# Design review: a minibinder for chemotaxis protein CheW

The target is chemotaxis protein CheW from Rhodobacterales.

Target sequence: MFETNTTVDEVQKTYLTCGLGDEKVALPVVRVKEILDPKPVTPLPHTPDFLLGYIDLRGESILVADLRLLLARPYRDNEPDTRIIVLLVNVAGKEHAVGLRADRVFEVTRLDDDRLEEFASEGLLNWDNRMVAGVGRRDGGFVTVLNLDGMFSTGVISEFHQQVGADQDAYREAG

Starting binder sequence: PRERRSRRFDAEFFRLLRRYVREMERLEEEFGENSEAYRRARSSFEAELERLAENHPLLRGFRFRR

Computed backbone of the complex, before any changes:
């Protein structure tokens, strides 16, 4: 496939980089809704380890995943550089807002040579293949591009929204 | 008035960027990349996106090719 020199194509190759320590992940910049200062996350029962819970964002409940836990790193409390990146994901044909808590956000950038290699599952035991869109480089260092739609299964998203809706309905009926 | 851009990233940039991509795709499909409608919208969106990026620490270096 030959690359075109259109400006829209350039945006589609632009990422927000974030992560922890010397490990970087990249998110398509077009999926970023906003970046929040750290805030407390309300826990949810019976969720995968990497799902911290949810936050309220202007009346909307946003499910929050933790990048450290996704990368099998020890949990850390919020610190001054901590950010929650609100992202748009598509699950079962519907768009949802979800949060990704990261130790820091680095920059909005294109990857070296605009090159993204497919993720080879062999030998990569700590990553679910559905969560990775590819691997690139930034200033020579590895950057893992996340597959945002693969990080959140239809069941998890649907269960979260049903749980929050049902709890709110119950409170209203009691009040 | 308080400056909110220094305390968190400006959601306005990201919102406009998504709108830019969506509108450029729509105008391309309806009128084509060589249409006046497409070119005019592209110029307008890109100017505003660069303006929003100009003073934001994490958006340094964001530029459309000329």
């Amino acid at each position: 496939m030959f690359e075109t020199n259109t400006t829209v194509d350039e945006v589609q190759k632009t990422y927000l980089t974030c992560g922890l320590g010397d490990e970087k992940v990249a998110l398509p910049v077009v999926r970023v809704k906003e970046i929040l200062d750290p805030k407390p996350v309300t826990p949810l029962p019976h969720t995968p380890d990497f799902l911290l819970g949810y936050i309220d964002l202007r009346g909307e409940s946003i499910l929050v995943a933790d990048l450290r836990l996704l990368l099998a790193r020890p949990y850390r409390d919020n610190e001054p550089d901590t950010r929650i990146i609100v992202l748009l994901v598509n699950v079962a044909g519907k768009e949802h807002a979800v949060g990704l808590r990261a130790d820091r956000v680095f920059e909005v950038t294109r990857l070296d040579d605009d090159r993204l290699e497919e993720f080879a599952s062999e030998g990569l035991l700590n990553w679910d293949n559905r969560m990775v869109a590819g691997v690139g480089r930034r200033d020579g260092g590895f950057v893992t591009v996340l597959n945002l739609d693969g990080m959140f299964s239809t069941g998890v998203i649907s269960e979260f929204h049903q749980q929050v809706g049902a709890d709110q309905d119950a409170y209203r009926e009691a009040g | 008035p308080r400056e909110r851009r220094s305390r968190r990233f400006d959601a306005e940039f990201f919102r406009l960027l998504r709108r830019y991509v969506r509108e450029m795709e729509r105008l391309e499909e309806e009128f084509g990349e060589n249409s006046e409608a497409y070119r005019r919208a592209r110029s307008s969106f890109e100017a505003e996106l660069e303006r929003l990026a100009e003073n934001h620490p994490l958006l340094r270096g964001f530029r459309f090719r000329r």

All structures and binding outcomes here are computed predictions, with no experiments behind them.

## Helix 1 and the target's N-terminal helix

Candidate 1 carries M24L+R42K+G61P, and predicted affinity decreases sharply. In the starting binder, M24 rests against target V8, R42 hydrogen-bonds to target T7, and G61 makes no consistent contact. Lysine may not reproduce arginine's hydrogen bond, and proline restricts the backbone, but the candidate has no reliable modelled placement in which to check either idea.

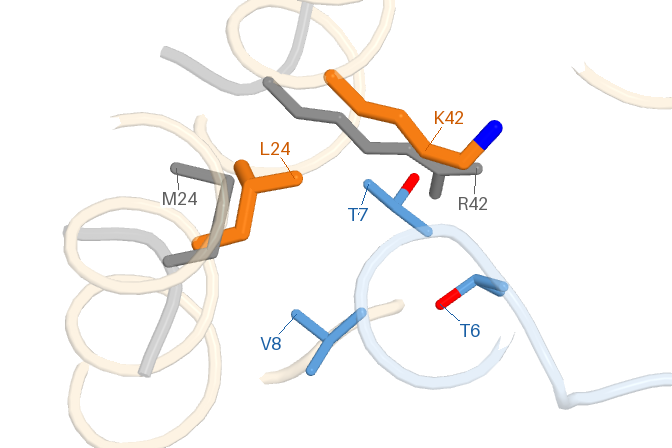
Binder R42K and M24L near target T6, T7 and V8, with old side chains gray, new ones orange and target residues blue. Here and below, any dashes link polar atoms that lie close in one sampled model; the text counts only contacts that most of the models share.

With F14I+Y20L+R65W in candidate 2, computed binding goes down steeply from the start. Binder F14 normally sits among target V29, V32, K33 and I35, Y20 covers target T7 and V11, and R65 forms a salt bridge with target E10. The substitutions remove two rings and that charge, and the resulting complex is too uncertain to show which loss matters.

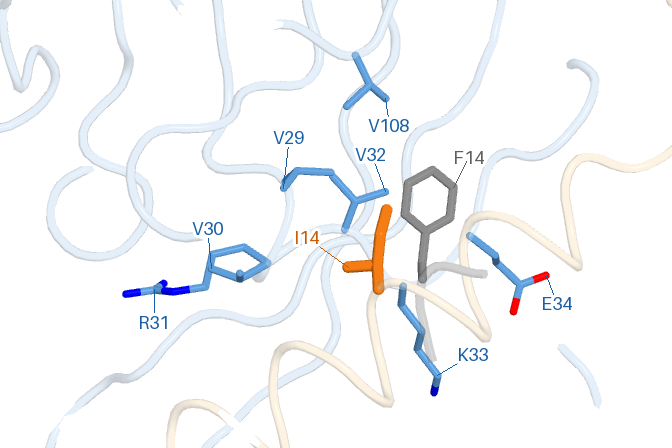
Binder F14I beside target V29 through E34 and V108.

Candidate 3 combines Y20L+M24L+G61P, and predicted affinity increases, making it the parent sequence on which further substitutions are built. Binder L20 keeps target T7 but gives up V11, L24 meets target T7 as well as V8, and P61 grazes target E107. Leucine plausibly suits the methyl groups of threonine and valine. M24L and G61P also appear in candidate 1, so their value seems to depend on the accompanying changes.

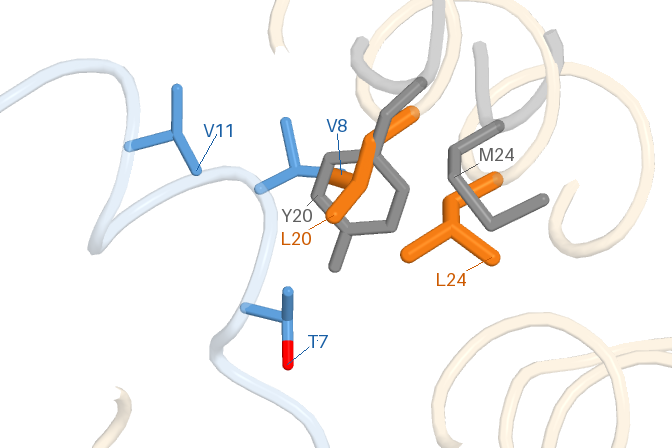
Binder Y20L and L24's replacement of methionine against target T7, V8 and V11.

## Around target V32, E34 and T7

Computed binding goes far down for candidate 4, S6R+A11R+R42K. In the parent sequence, S6 has no regular partner, A11 lies against target E34, and R42 against target T7. An arginine at position 11 could pair with that glutamate, but no dependable bound structure emerges, leaving the drop unexplained.

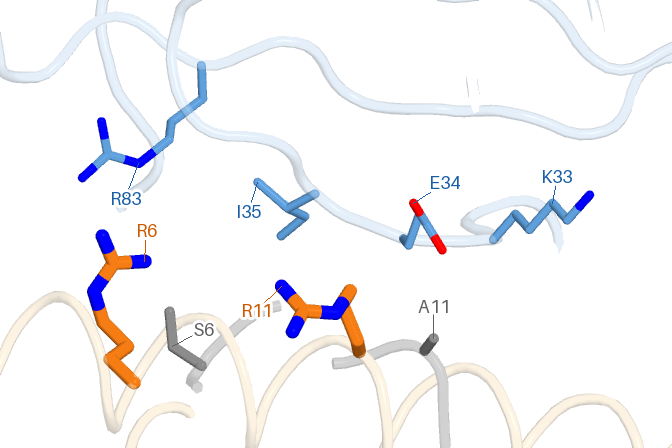
Binder A11R and S6R with target K33, E34, I35 and R83.

Candidate 5, E3L+R18M+N34S, also shows a large decrease in predicted affinity. Of the three original residues, only R18 steadily engages the target, lying along V30 and L88 and hydrogen-bonding to the backbone of V32. Methionine cannot donate that bond, which makes it the likeliest cause, although the candidate's position on CheW is unresolved.

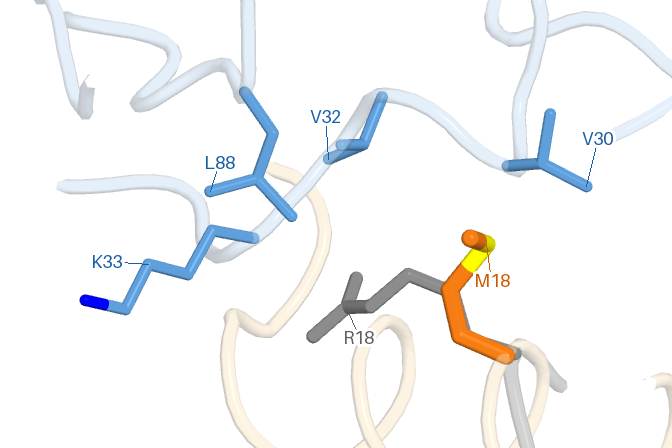
Binder R18M, overlaid on the parent sequence's pose, near target V30, V32, K33 and L88.

For candidate 6, L17A+R42K, computed binding goes up, and both substitutions enter the parent sequence. Binder L17 contacts target V11 and V29, whereas A17 only brushes V11; K42 stays against target T7. Meanwhile, binder F13 gains target V108, and L20 gains target V8 and V11. The smaller residue at 17 may let its neighbours settle closer. R42K, present in two earlier losses, is evidently acceptable in this setting.

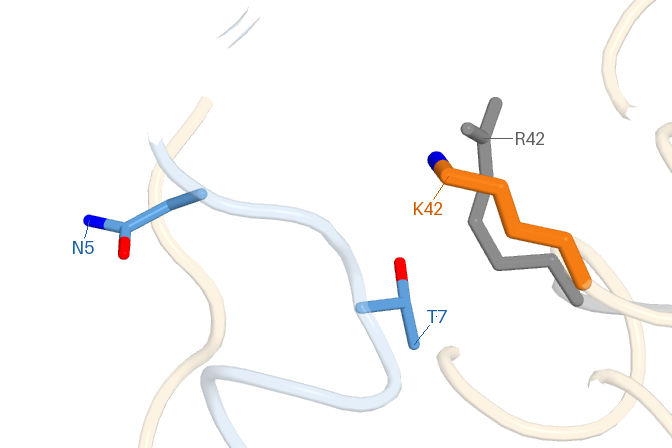
Binder R42K next to target N5 and T7.

Candidate 7 adds R4E+A11R, and predicted affinity decreases greatly. Where binder A11 skims target K33 and E34, R11 forms a salt bridge with E34 but also approaches the positive charge of target R58. Binder F62 gains target V108, and L20 loses target V8. Position 4 has no steady contact before or after. Repulsion, shifted packing or an indirect effect of the charge reversal could each contribute.

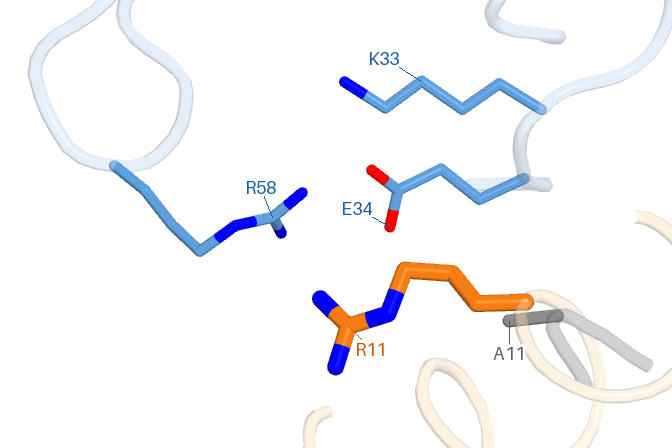
Binder A11R among target K33, E34 and R58.

## The hydrophobic patches

R2L+E3A+F14W+L58F, candidate 8, sends computed binding sharply down. In the parent sequence, R2 and E3 are peripheral, while F14 fills a site lined by target V29, V32 through I35, and V108. Binder L58 meets target L16, V105 and E107 and shares a backbone hydrogen bond with target V108. Larger side chains may overfill these sites, though no trustworthy complex confirms it.

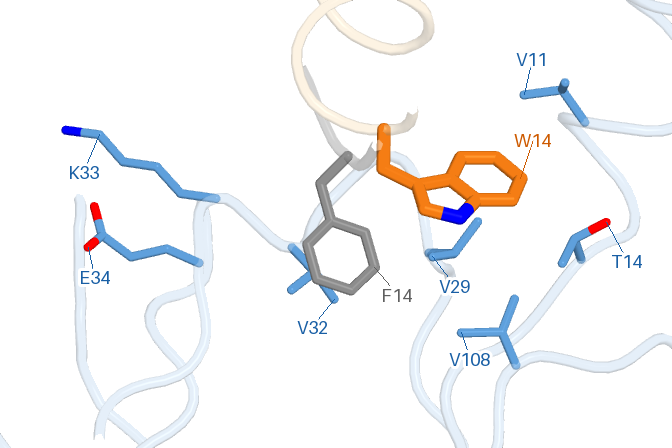
Binder F14W with target V11, T14, V29, V32, K33, E34 and V108.

Predicted affinity decreases markedly with E3D+L20F+E33A in candidate 9. Binder E3 and E33 only graze target D37 and T6, respectively, but L20 nestles against target T7, V8 and V11. The new contacts cannot be assigned. A ring at 20 may fit less well than leucine, consistent with the gain that accompanies Y20L.

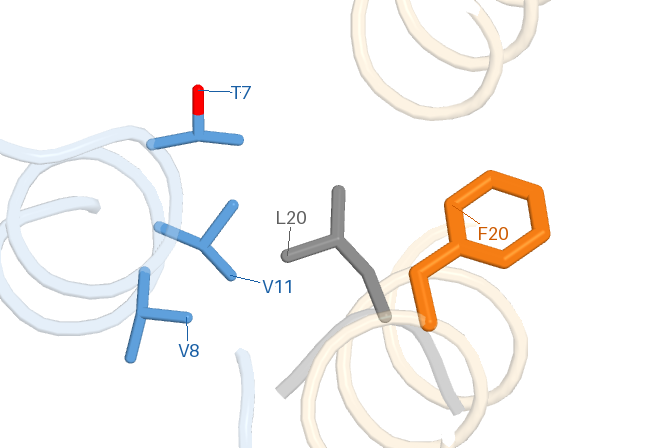
Binder L20F, superimposed on the parent sequence's pose, beside target T7, V8 and V11.

Candidate 10 introduces L24R+E33D+F64M, and computed binding goes down heavily. Arginine puts a charge where binder L24 covers target T7 and V8, and methionine replaces the F64 ring that lies on target T7, E10 and V11. With no settled binding geometry, disrupted nonpolar packing is only an inference, though it seems likelier than an effect of shortening binder E33.

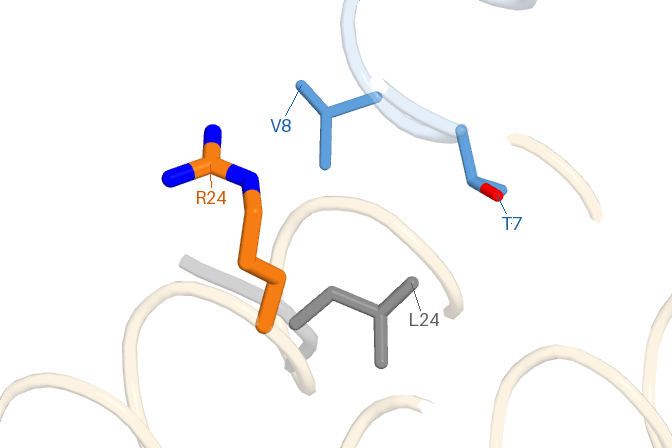
Binder L24R, laid onto the parent sequence's pose, facing target T7 and V8.

In candidate 11, F14I+E33S+P61Y, predicted affinity again decreases steeply. The binder loses both the F14 ring and the proline that now rests on target E107, and it cannot be placed reliably. Both F14I candidates fare badly, suggesting that isoleucine cannot fill the site, but neither tests it alone.

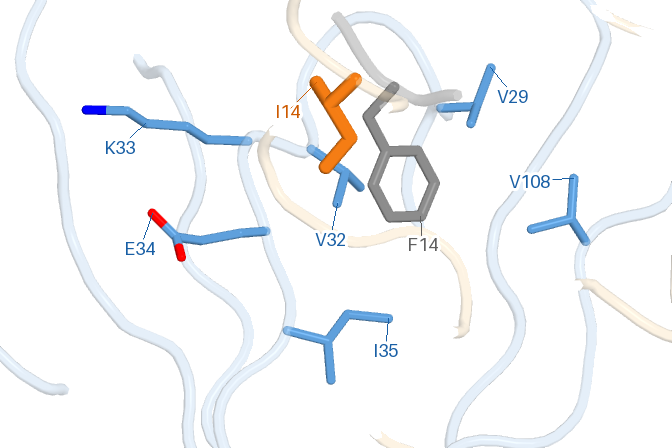
Binder F14I, overlaid on the parent sequence's pose, with target V29, V32 through I35, and V108.

## The rim of the interface

Candidate 12 carries F9N+E25Q+N55A; computed binding goes up, and it becomes the parent sequence. Binder Q25 keeps the contact that E25 makes with target V8, now without a charge beside that nonpolar residue. Positions 9 and 55 have no steady target partner in either form, while binder Y38 gains a hydrogen bond to target N5. These contacts do not single out one substitution.

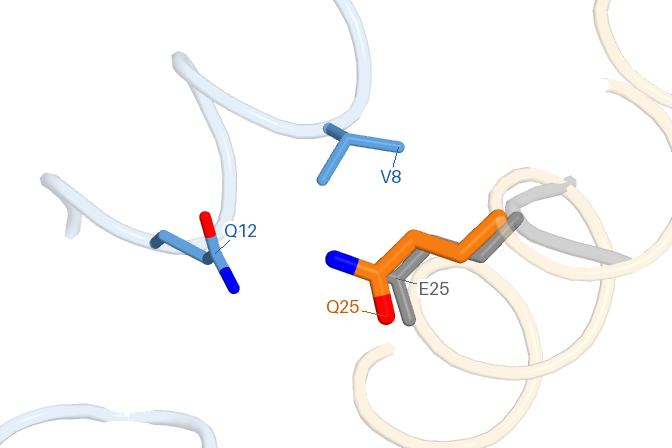
Binder E25Q beside target V8 and Q12.

With D10I+A11R+E28A+H56E, candidate 13, predicted affinity increases, and all four join the parent sequence. Binder I10 keeps a light touch on target I35, and R11 again bridges to target E34 near target R58. Binder positions 28 and 38 lose their contacts with target N5, and position 56 still has no steady contact.

R11 makes the same contacts as in candidate 7, so the salt bridge alone cannot explain the outcome. Removing binder D10, an acid close to target E34, may relieve repulsion; this candidate also retains R4.

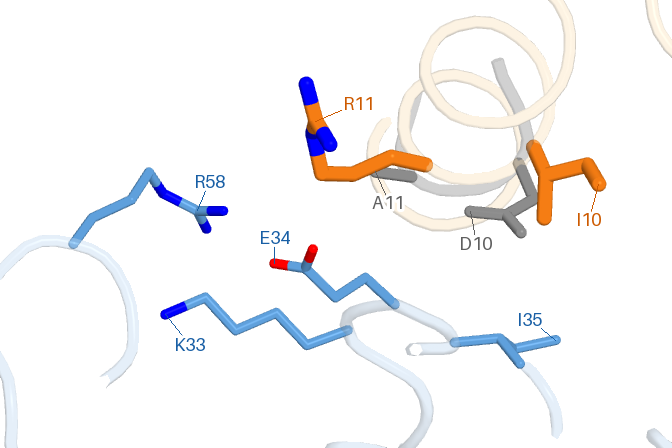
Binder A11R and D10I near target K33, E34, I35 and R58.

## Around target V108 and the binder's C-terminal loop

Computed binding goes down sharply for candidate 14, I10L+F14W+P61H. Binder I10 is a marginal contact, whereas F14 is surrounded by target residues and P61 leans on target E107. No credible bound arrangement is found. As in candidate 8, tryptophan may be too bulky, although losing proline's rigidity could also matter.

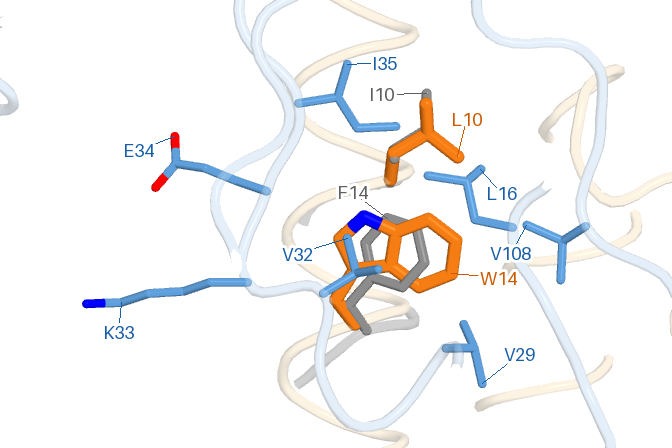
Binder F14W and I10L with target L16, V29, V32 through I35, and V108.

Candidate 15 pairs F13Y+L58T, with a large decrease in predicted affinity. Binder F13 contacts target V108, and L58 reaches target L16, V105 and E107. Both substitutions bring hydroxyl groups to largely nonpolar contacts, and threonine is shorter than leucine. Either could be costly, but the modelled complex is too doubtful to tell.

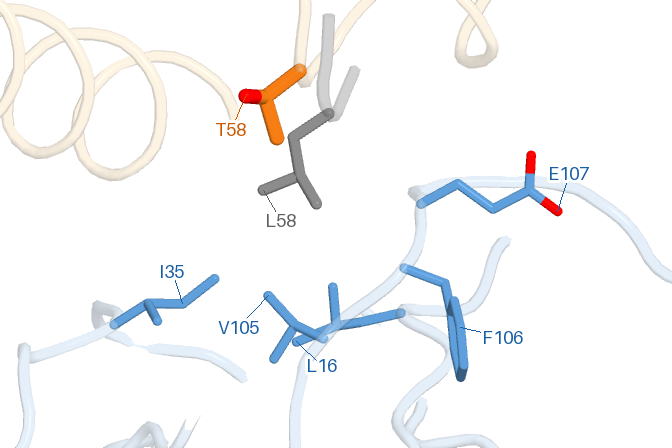
Binder L58T, superimposed on the parent sequence's pose, near target L16, I35, V105, F106 and E107.

For candidate 16, E33D+L59F+F64R+R65K, computed binding goes far down. Binder R64 loses the phenylalanine's packing against target T7, E10 and V11, and K65 loses both the packing and the backbone hydrogen bond to target E10. Binder D33 leaves target T6, while F59 keeps target V108. Nearby, binder L58 trades packing on target V105 for V108, which binder F13 no longer reaches. The tail appears to let go, plausibly because a charged residue replaces its aromatic anchor.

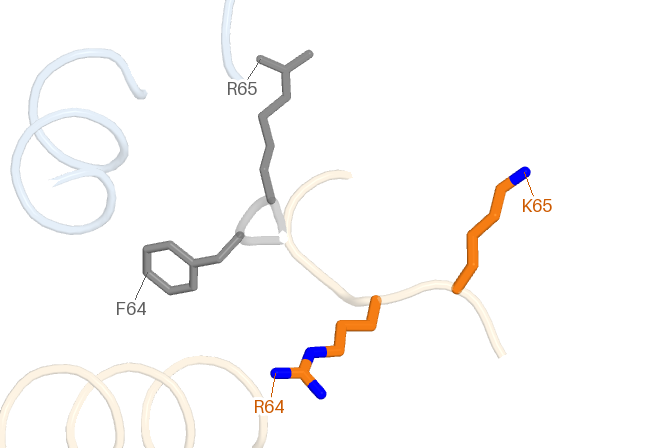
Binder F64R and R65K, with the old binder laid onto the new pose and no target residue close enough to draw.

## The whole interface

Candidate 13 is the best design overall, with predicted affinity far above the start. It carries F9N+D10I+A11R+L17A+Y20L+M24L+E25Q+E28A+R42K+N55A+H56E+G61P.

Final binder sequence: PRERRSRRNIREFFRLARRLVRELQRLAEEFGENSEAYRRAKSSFEAELERLAEAEPLLRPFRFRR

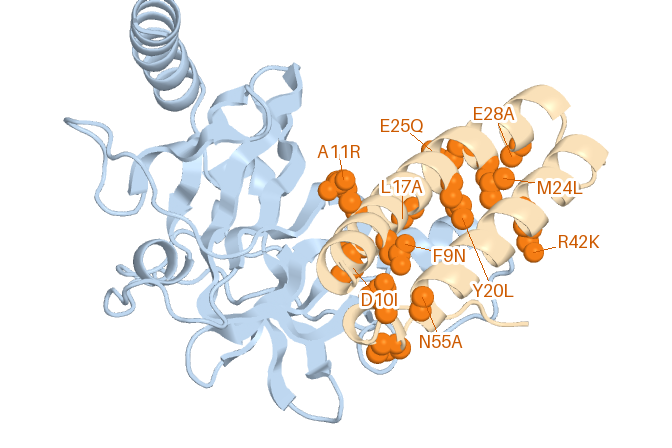
The final complex, with the target pale blue, the binder pale orange and side chains that differ from the start as orange spheres.

The predictions favor a binder that covers three neighbouring surfaces. Against target T7, V8 and V11, they favor aliphatic binder residues L20, V21 and L24, with a small residue at 17 and aromatic F64. Binder E46 adds a hydrogen bond to target T7, and R65 holds target E10.

Along target V29 through I35, the preferred binder residues are phenylalanine at 14 and arginine at 18, which bonds to the target backbone. Binder R7 and R11 form salt bridges with target D37 and E34, respectively, although R11 accompanies a gain only in the candidate that also replaces D10.

At the target strand from V105 to V108, the models favor nonpolar binder residues F13, L58, L59, P61 and F62, with L58 pairing backbone to backbone with target V108.

The predictions argue against resizing binder F14 or L58, putting a ring back at 20, placing charge at 24 or 64, adding hydroxyls at 13 and 58, or removing the hydrogen-bond donor at 18. Every candidate changes several residues at once, so each of these preferences is an inference that may shift with the surrounding sequence.